The starting design was an 88-residue minibinder directed at a gamma-butyrobetaine hydroxylase-like N-terminal domain-containing protein from Pseudomonadota.

Target sequence: MTKTGIPIPTAIKLHQKSQQLEVTFPGNSYLLPYEYLRVFSPSAEVRGHGNQEMTLIGGKKNVQITDIEAVGRYAIKLTFDDGHDSGLYTWQTLYELGRDYQTNWHQYLKRLEAAGLARSNDTSVKTFHPKHRD

Starting design: QKNKELKKKAKKIYEVYEEVFEEFGAESNLKYLEEAYEDFLENVLDDDDLSDEKKIKYFIQQILASIADLSEETRKKIAKKALKKLNQ

Here is the predicted structure of the unmutated complex.
Amino acid sequence: MTKTGIPIPTAIKLHQKSQQLEVTFPGNSYLLPYEYLRVFSPSAEVRGHGNQEMTLIGGKKNVQITDIEAVGRYAIKLTFDDGHDSGLYTWQTLYELGRDYQTNWHQYLKRLEAAGLARSNDTSVKTFHPKHRD
Amino acid sequence: QKNKELKKKAKKIYEVYEEVFEEFGAESNLKYLEEAYEDFLENVLDDDDLSDEKKIKYFIQQILASIADLSEETRKKIAKKALKKLNQ
């Protein structure tokens, strides 16, 4: 336990086949999809500044984590295969992400629908297609 | 073959939730339920690092996330009805 009462993980495991991070706290374990970790990254790029809304990012359904690195005794840094590596996931951040998964994911899906974005890179609007030449 | 019983259990869970989603008017959420089931079959089922218990826990987590836009009351009714049908 930290001095603030936030539990310290006893294990952190990458499950590359199922694309999920398992974070084990005393008495509880969370299974966090890589996509969720990516689109809720605690980086300035995603979180914004002040009272700004979080940046809405689509197209990450199949993102992979290529590296995990301990930062001090308080966080991990995750490197994603899209090059994103600027989020430091403190033990508090991991705990909150696990605790709030269903609420956060619901809000994310609503935001995607409202913005006309998709979870996958099936983005014919964004992808150049040779058939459109001429 | 290796995960035959787990695959059978997941199929039953999927079919029960599909029926219950329709019963409670959550037809617009069926696409997310189908995505959760496809992800389970393609990625989770064969993840040898996970116990069957954790695979099912994760599958249910994803199913419940697929209806997170519904009221807490409706989500609880769906989960209760699905559990009842699964125990029959």

From binder helix 2, K31 and Y32 reached target E113, and E35 paired with target R119. The following loop set D47 and L50 against target H15, K17 and S18. Helix 3 crossed the target's strands toward target Y101, and A68 and D69 rested on target H106. All structures and outcomes were computed, and none was checked by experiment.

## Variant 1: position 36

The first mutation was A to T at position 36, a helix 2 site without persistent target contact. The variant ranked far worse than the template, the best design so far, and could not be placed reliably. Contacts did not explain this, though β-branched threonine may have strained the helix.

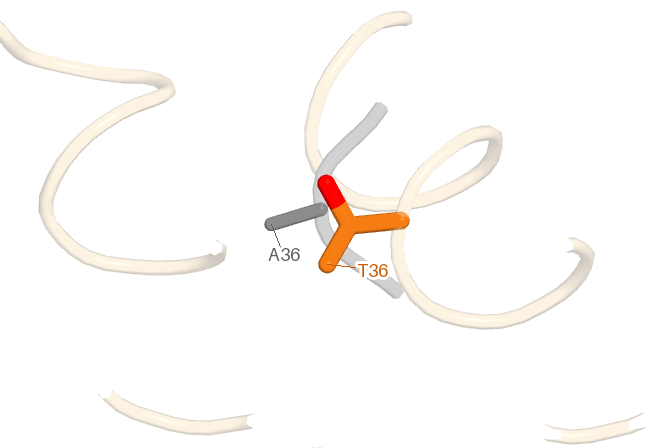
A to T at position 36, with the old side chain gray and the new orange; target residues, blue in close-ups, are too distant to appear. Throughout, dashed lines are the polar contacts of just the one model drawn; the text counts only contacts that most of the models share.

## Variant 2: position 32

Y to E at position 32 replaced a helix 2 tyrosine hydrogen-bonded to target E113. Predicted affinity was about unchanged, and the template was kept. The glutamate found no steady partner and the salt bridges to target E113 and R119 disappeared, while binder A65 met target Y101, possibly compensating.

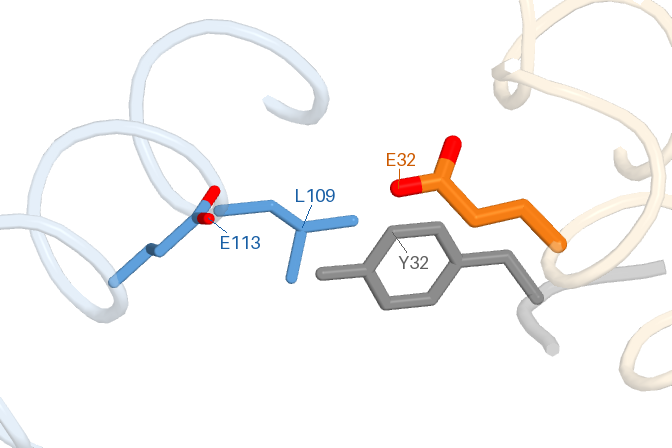
Y to E at position 32, with target L109 and E113.

## Variant 3: position 64

In helix 3, L to H at position 64 altered a residue that grazed target Q102. The variant was predicted to bind more weakly. Histidine packed against that glutamine and binder Y32 reached target K110, but binder E35 lost its salt bridge. Leucine may have supported the helix better.

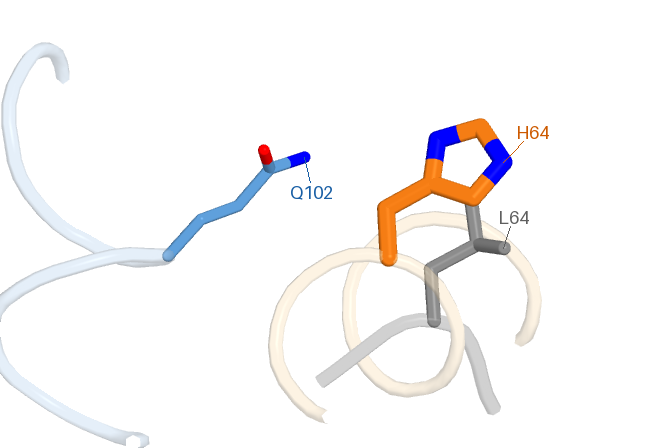
L to H at position 64, beside target Q102.

## Variant 4: position 58

Y to H at position 58 changed the helix 3 ring lying on target Q20, L31 and P33. The predicted effect was negative. Histidine kept these neighbours and hydrogen-bonded to target Q20; other contacts formed too, but binder Q61 let go of target L31 and Y101. This partly nonpolar patch probably suited a larger, less polar ring.

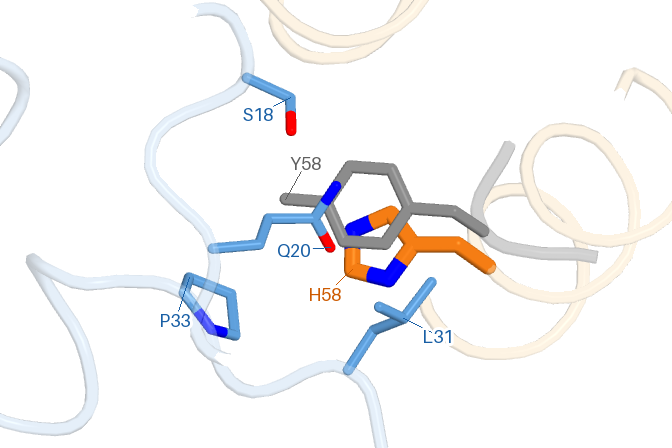
Y to H at position 58, with target Q20, L31 and P33.

## Variant 5: positions 43, 68 and 69

N to Q at position 43 accompanied A to S at 68 and D to T at 69. The asparagine, in helix 2, had skimmed target K17 to Q19; both loop residues had touched target H106, and the alanine also target Q102. The variant ranked worse, with no dependable binding pose, and the cause could not be assigned to one mutation.

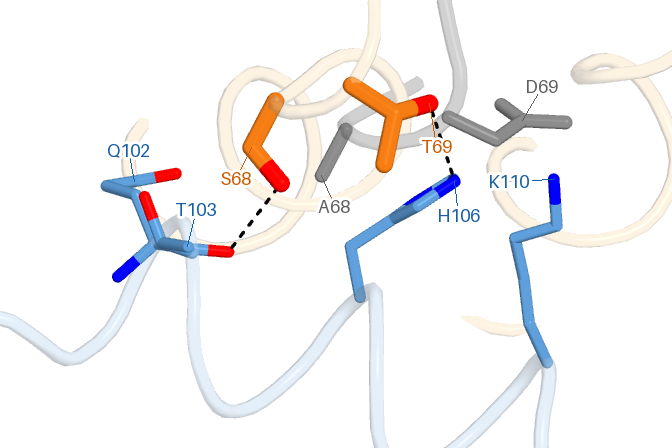
A to S at position 68 and D to T at 69, near target Q102, H106 and K110.

## Variant 6: positions 35, 43 and 69

This variant combined E to D at position 35, N to D at 43 and D to K at 69, sites facing target R119, S18 and H106, respectively. Predicted affinity was far lower, and the pose was uncertain. A shortened salt-bridge partner or altered charges could have contributed.

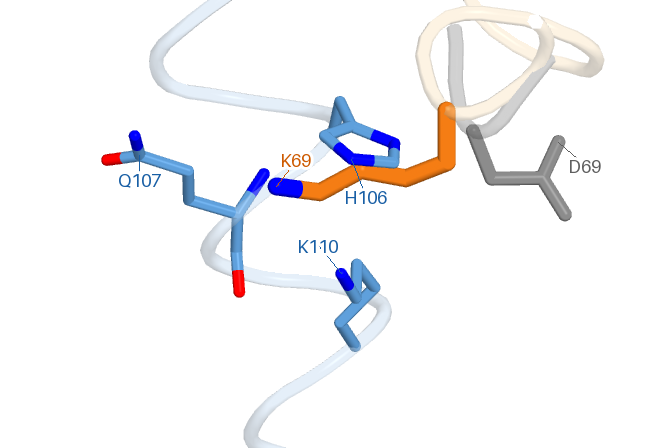
D to K at position 69, overlaid on the template's pose, with target H106, Q107 and K110.

## Variant 7: positions 26, 32 and 44

A to L at position 26, a loop site off the interface, joined Y to Q at 32 and V to T at 44. The tyrosine had bonded to target E113, and the valine had brushed target S18. A weaker binder was expected. The glutamine settled on target L109, the other two gained nothing, and binder K31 lost its salt bridge. Variant 2 had tolerated that loss, so the reason remained unclear.

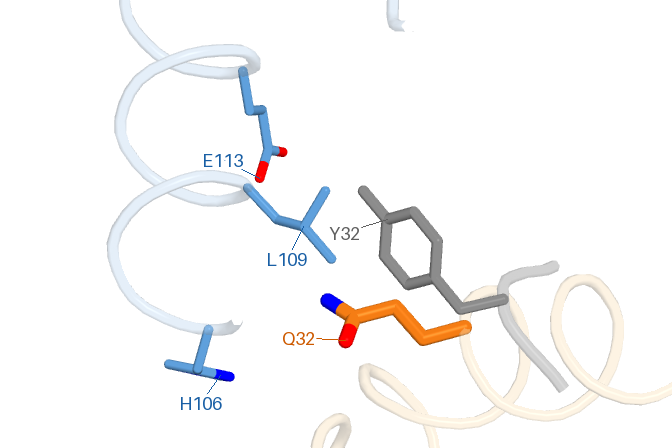
Y to Q at position 32, with target H106, L109 and E113.

## Variant 8: positions 44, 47 and 65

The mutations were V to I at position 44, D to Y at 47 and A to F at 65. The aspartate had hydrogen-bonded to the backbone and side chain of target S18, which the valine grazed; the alanine had lightly touched target Y101 and W105. The variant ranked much worse and yielded no credible pose. Lost loop hydrogen bonds or crowding by phenylalanine were plausible causes.

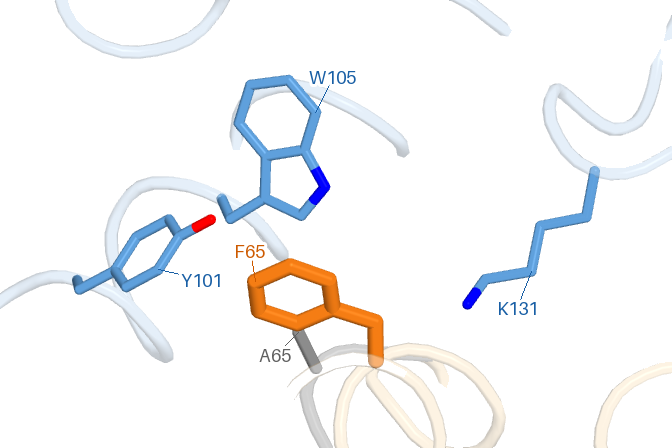
A to F at position 65, with target Y101, W105 and K131.

## Variant 9: position 62

Q to N at position 62 shortened a helix 3 amide that packed against and hydrogen-bonded to target Y101. Predicted to bind more tightly, this variant became the template. Asparagine preserved both interactions, and binder D39 gained salt bridges to target K61 and R119. The shorter side chain may have let helix 2 settle closer.

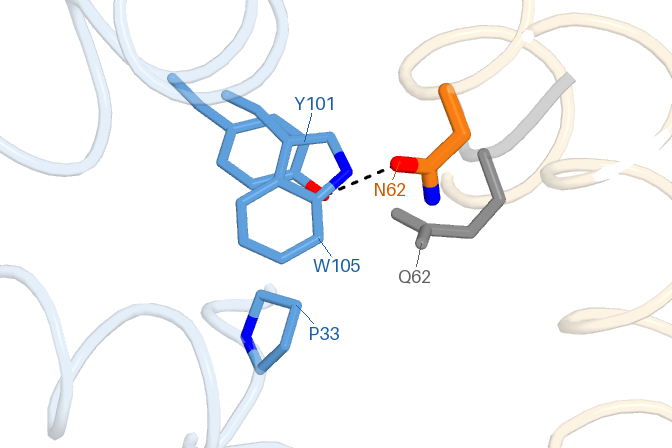
Q to N at position 62, with target P33, Y101 and W105.

## Variant 10: positions 47, 58 and 68

D to M at position 47, Y to L at 58 and A to Q at 68 changed the partners of target S18, the target L31 patch and target H106, respectively. The predicted effect was strongly negative, with no reliable pose. Removing hydrogen bonds and an aromatic ring together may have cost too much.

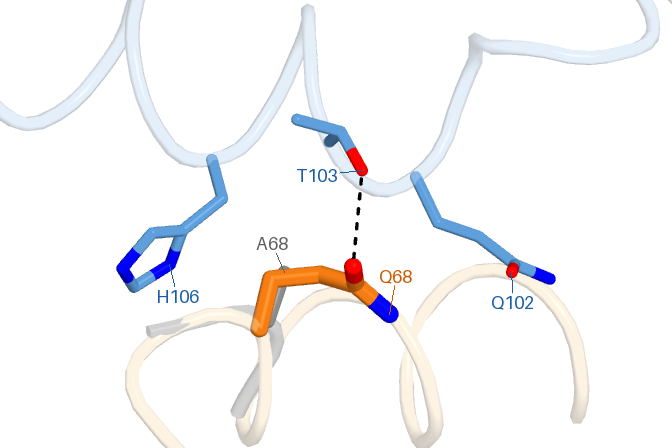
A to Q at position 68, near target Q102, T103 and H106.

## Variant 11: positions 32, 49 and 64

Y to R at position 32 came with D to T at 49 and L to V at 64. The tyrosine had contacted target H106, L109 and E113; the loop aspartate had grazed target K13 and H15, and the leucine target Q102. Predicted affinity was lower. In a shifted pose, threonine hydrogen-bonded to target H15, but arginine only brushed target L109, and salt bridges to target E113, R119 and K61 were lost. The shift probably sacrificed more than it gained.

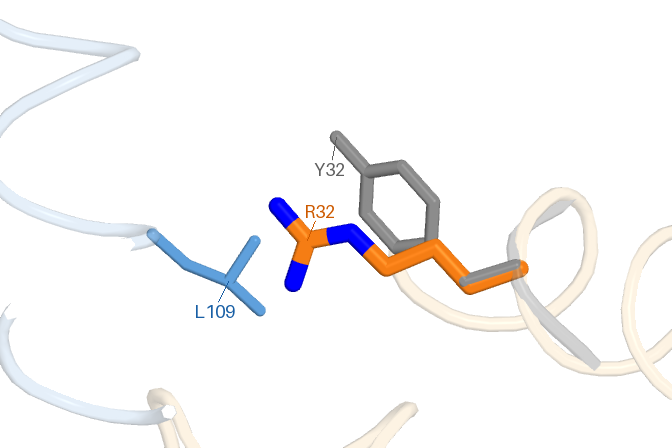
Y to R at position 32, near target L109, with the template overlaid on the new pose.

## Variant 12: positions 50, 64 and 68

L to F at position 50, L to R at 64 and A to Q at 68 replaced residues touching target H15, Q102 (lightly) and H106, respectively. The variant was expected to be a far weaker binder, and its placement was unresolved. All three side chains grew, suggesting crowding, although none was tested alone.

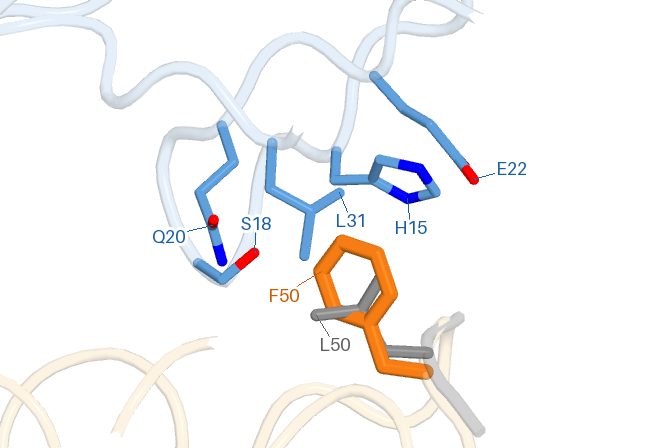
L to F at position 50, with target H15, Q20 and L31.

## Variant 13: position 67

At the end of helix 3, I to L at position 67 altered a residue in marginal contact with target H106. It ranked far worse, leaving no trustworthy pose. So faint a contact did not explain this; isoleucine's shape may have mattered to the binder's own packing.

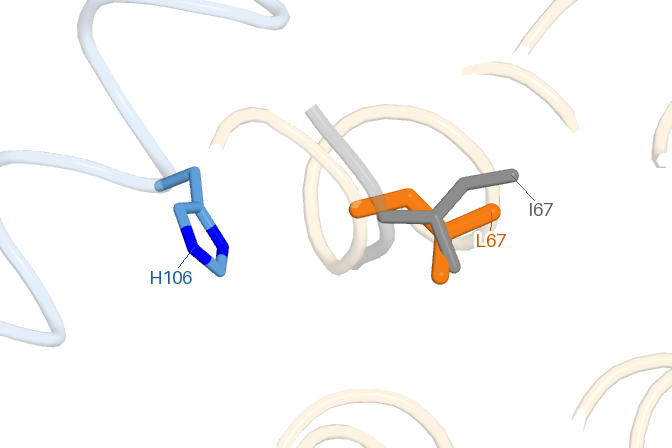
I to L at position 67, beside target H106.

## Variant 14: position 35

E to L at position 35 replaced the helix 2 glutamate paired with target R119. The variant was predicted to bind much more weakly and had no well-defined pose. Leucine probably suited this charged site poorly, although the missing bridge alone seemed insufficient given variant 2.

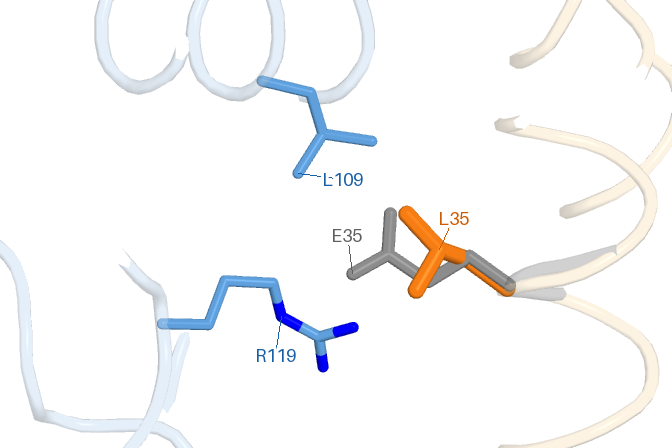
E to L at position 35, overlaid on the template's pose, with target L109 and R119.

## Variant 15: position 43

N to Y at position 43 enlarged a helix 2 residue that skimmed target K17, S18 and Q19. Predicted affinity was higher, and the mutation was carried forward. Tyrosine lay against target S18, Q19 and K61 and hydrogen-bonded to target N62, while binder Y32 reached target K110. The ring apparently spanned a gap between two target loops.

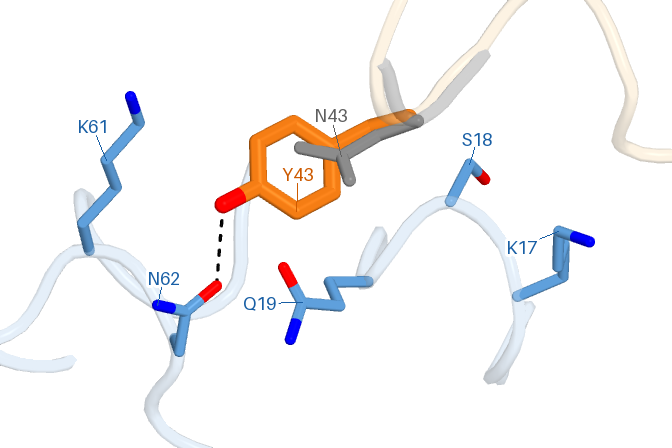
N to Y at position 43, with target S18, Q19, K61 and N62.

## Variant 16: positions 35, 67 and 69

E to K at position 35, I to L at 67 and D to M at 69 were combined. The acids had formed salt bridges with target R119 and K110, respectively, and the isoleucine had grazed target H106. The variant ranked far worse, without a convincing pose. Charge repulsion may have contributed, but the position 67 mutation had already been damaging alone.

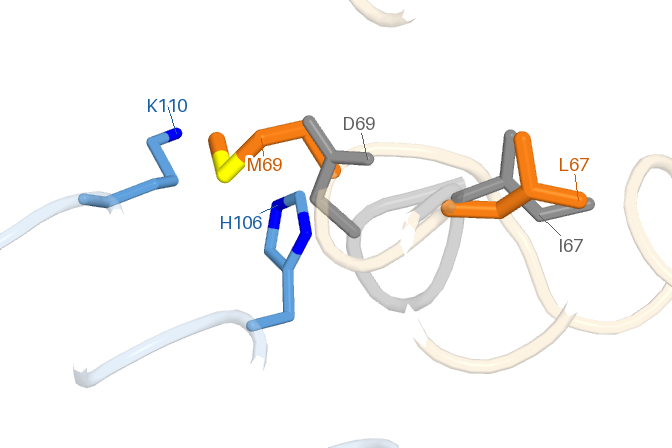
D to M at position 69 and I to L at 67, overlaid on the template's pose, with target H106 and K110.

## Variant 17: positions 44, 58 and 66

V to N at position 44 joined Y to F at 58 and S to A at 66. The valine had brushed target S18 and Q20, the tyrosine had covered target Q20, L31 and P33, and the serine backbone had bonded to target H106. The predicted effect was positive, and all three were kept. Those contacts persisted and phenylalanine also reached target Y101, although binder Q61 left that residue and binder D39 lost target K61. Better nonpolar packing or alanine's helix preference may have helped; neither was isolated.

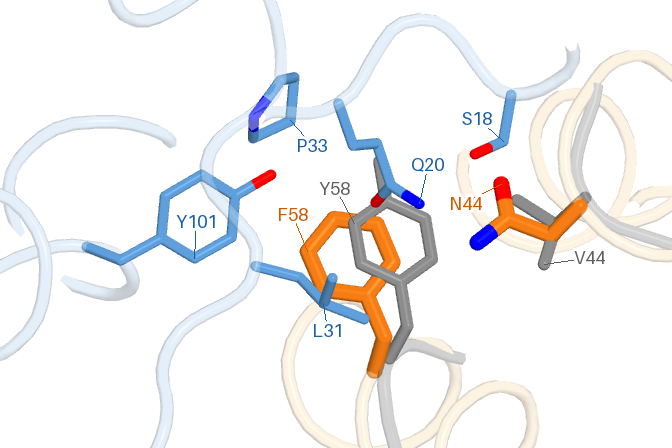
Y to F at position 58 and V to N at 44, with target S18, Q20, L31, P33 and Y101.

## Final design and target preferences

Variant 17 was the best overall and ranked far better than the start, with a confidently predicted interface. Its new residues were Y43, N44, F58, N62 and A66.

Final design: QKNKELKKKAKKIYEVYEEVFEEFGAESNLKYLEEAYEDFLEYNLDDDDLSDEKKIKFFIQNILAAIADLSEETRKKIAKKALKKLNQ

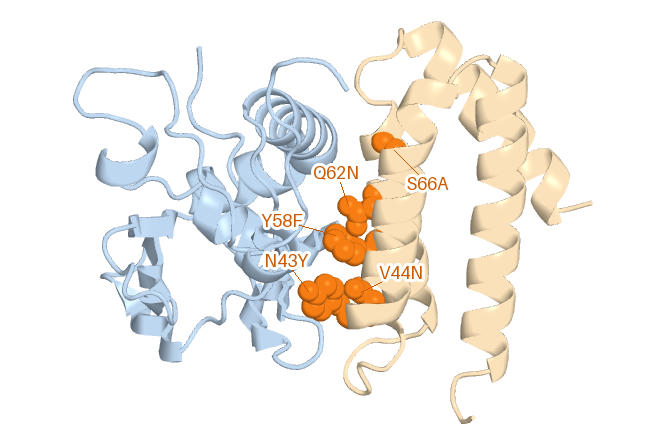
The final complex, with the target pale blue, the binder pale orange and the mutated side chains as orange spheres.

The predictions favored a large aromatic ring at binder position 58 over target L31 and P33, a short amide at 62 against target Y101, and tyrosine at 43 between the target's loops. Around these, binder D47 hydrogen-bonded to target S18, binder L50 covered target H15 and L31, and small binder residues at 65, 66 and 68 lay against target H106. Charges were complementary: binder E35 and D39 met target R119, binder E42 met target K61, and binder K31 and K54 met target E113 and E22. Binder Y32 contacted the target helix but tolerated glutamate.

Individually, the predictions disfavored histidine at binder position 58 or 64, leucine at 35 or 67, and threonine at 36, so even residues with little target contact needed care. Replacing binder D47 or D69, or enlarging positions 50, 65 or 68, also fared poorly, though these were tested only in combinations.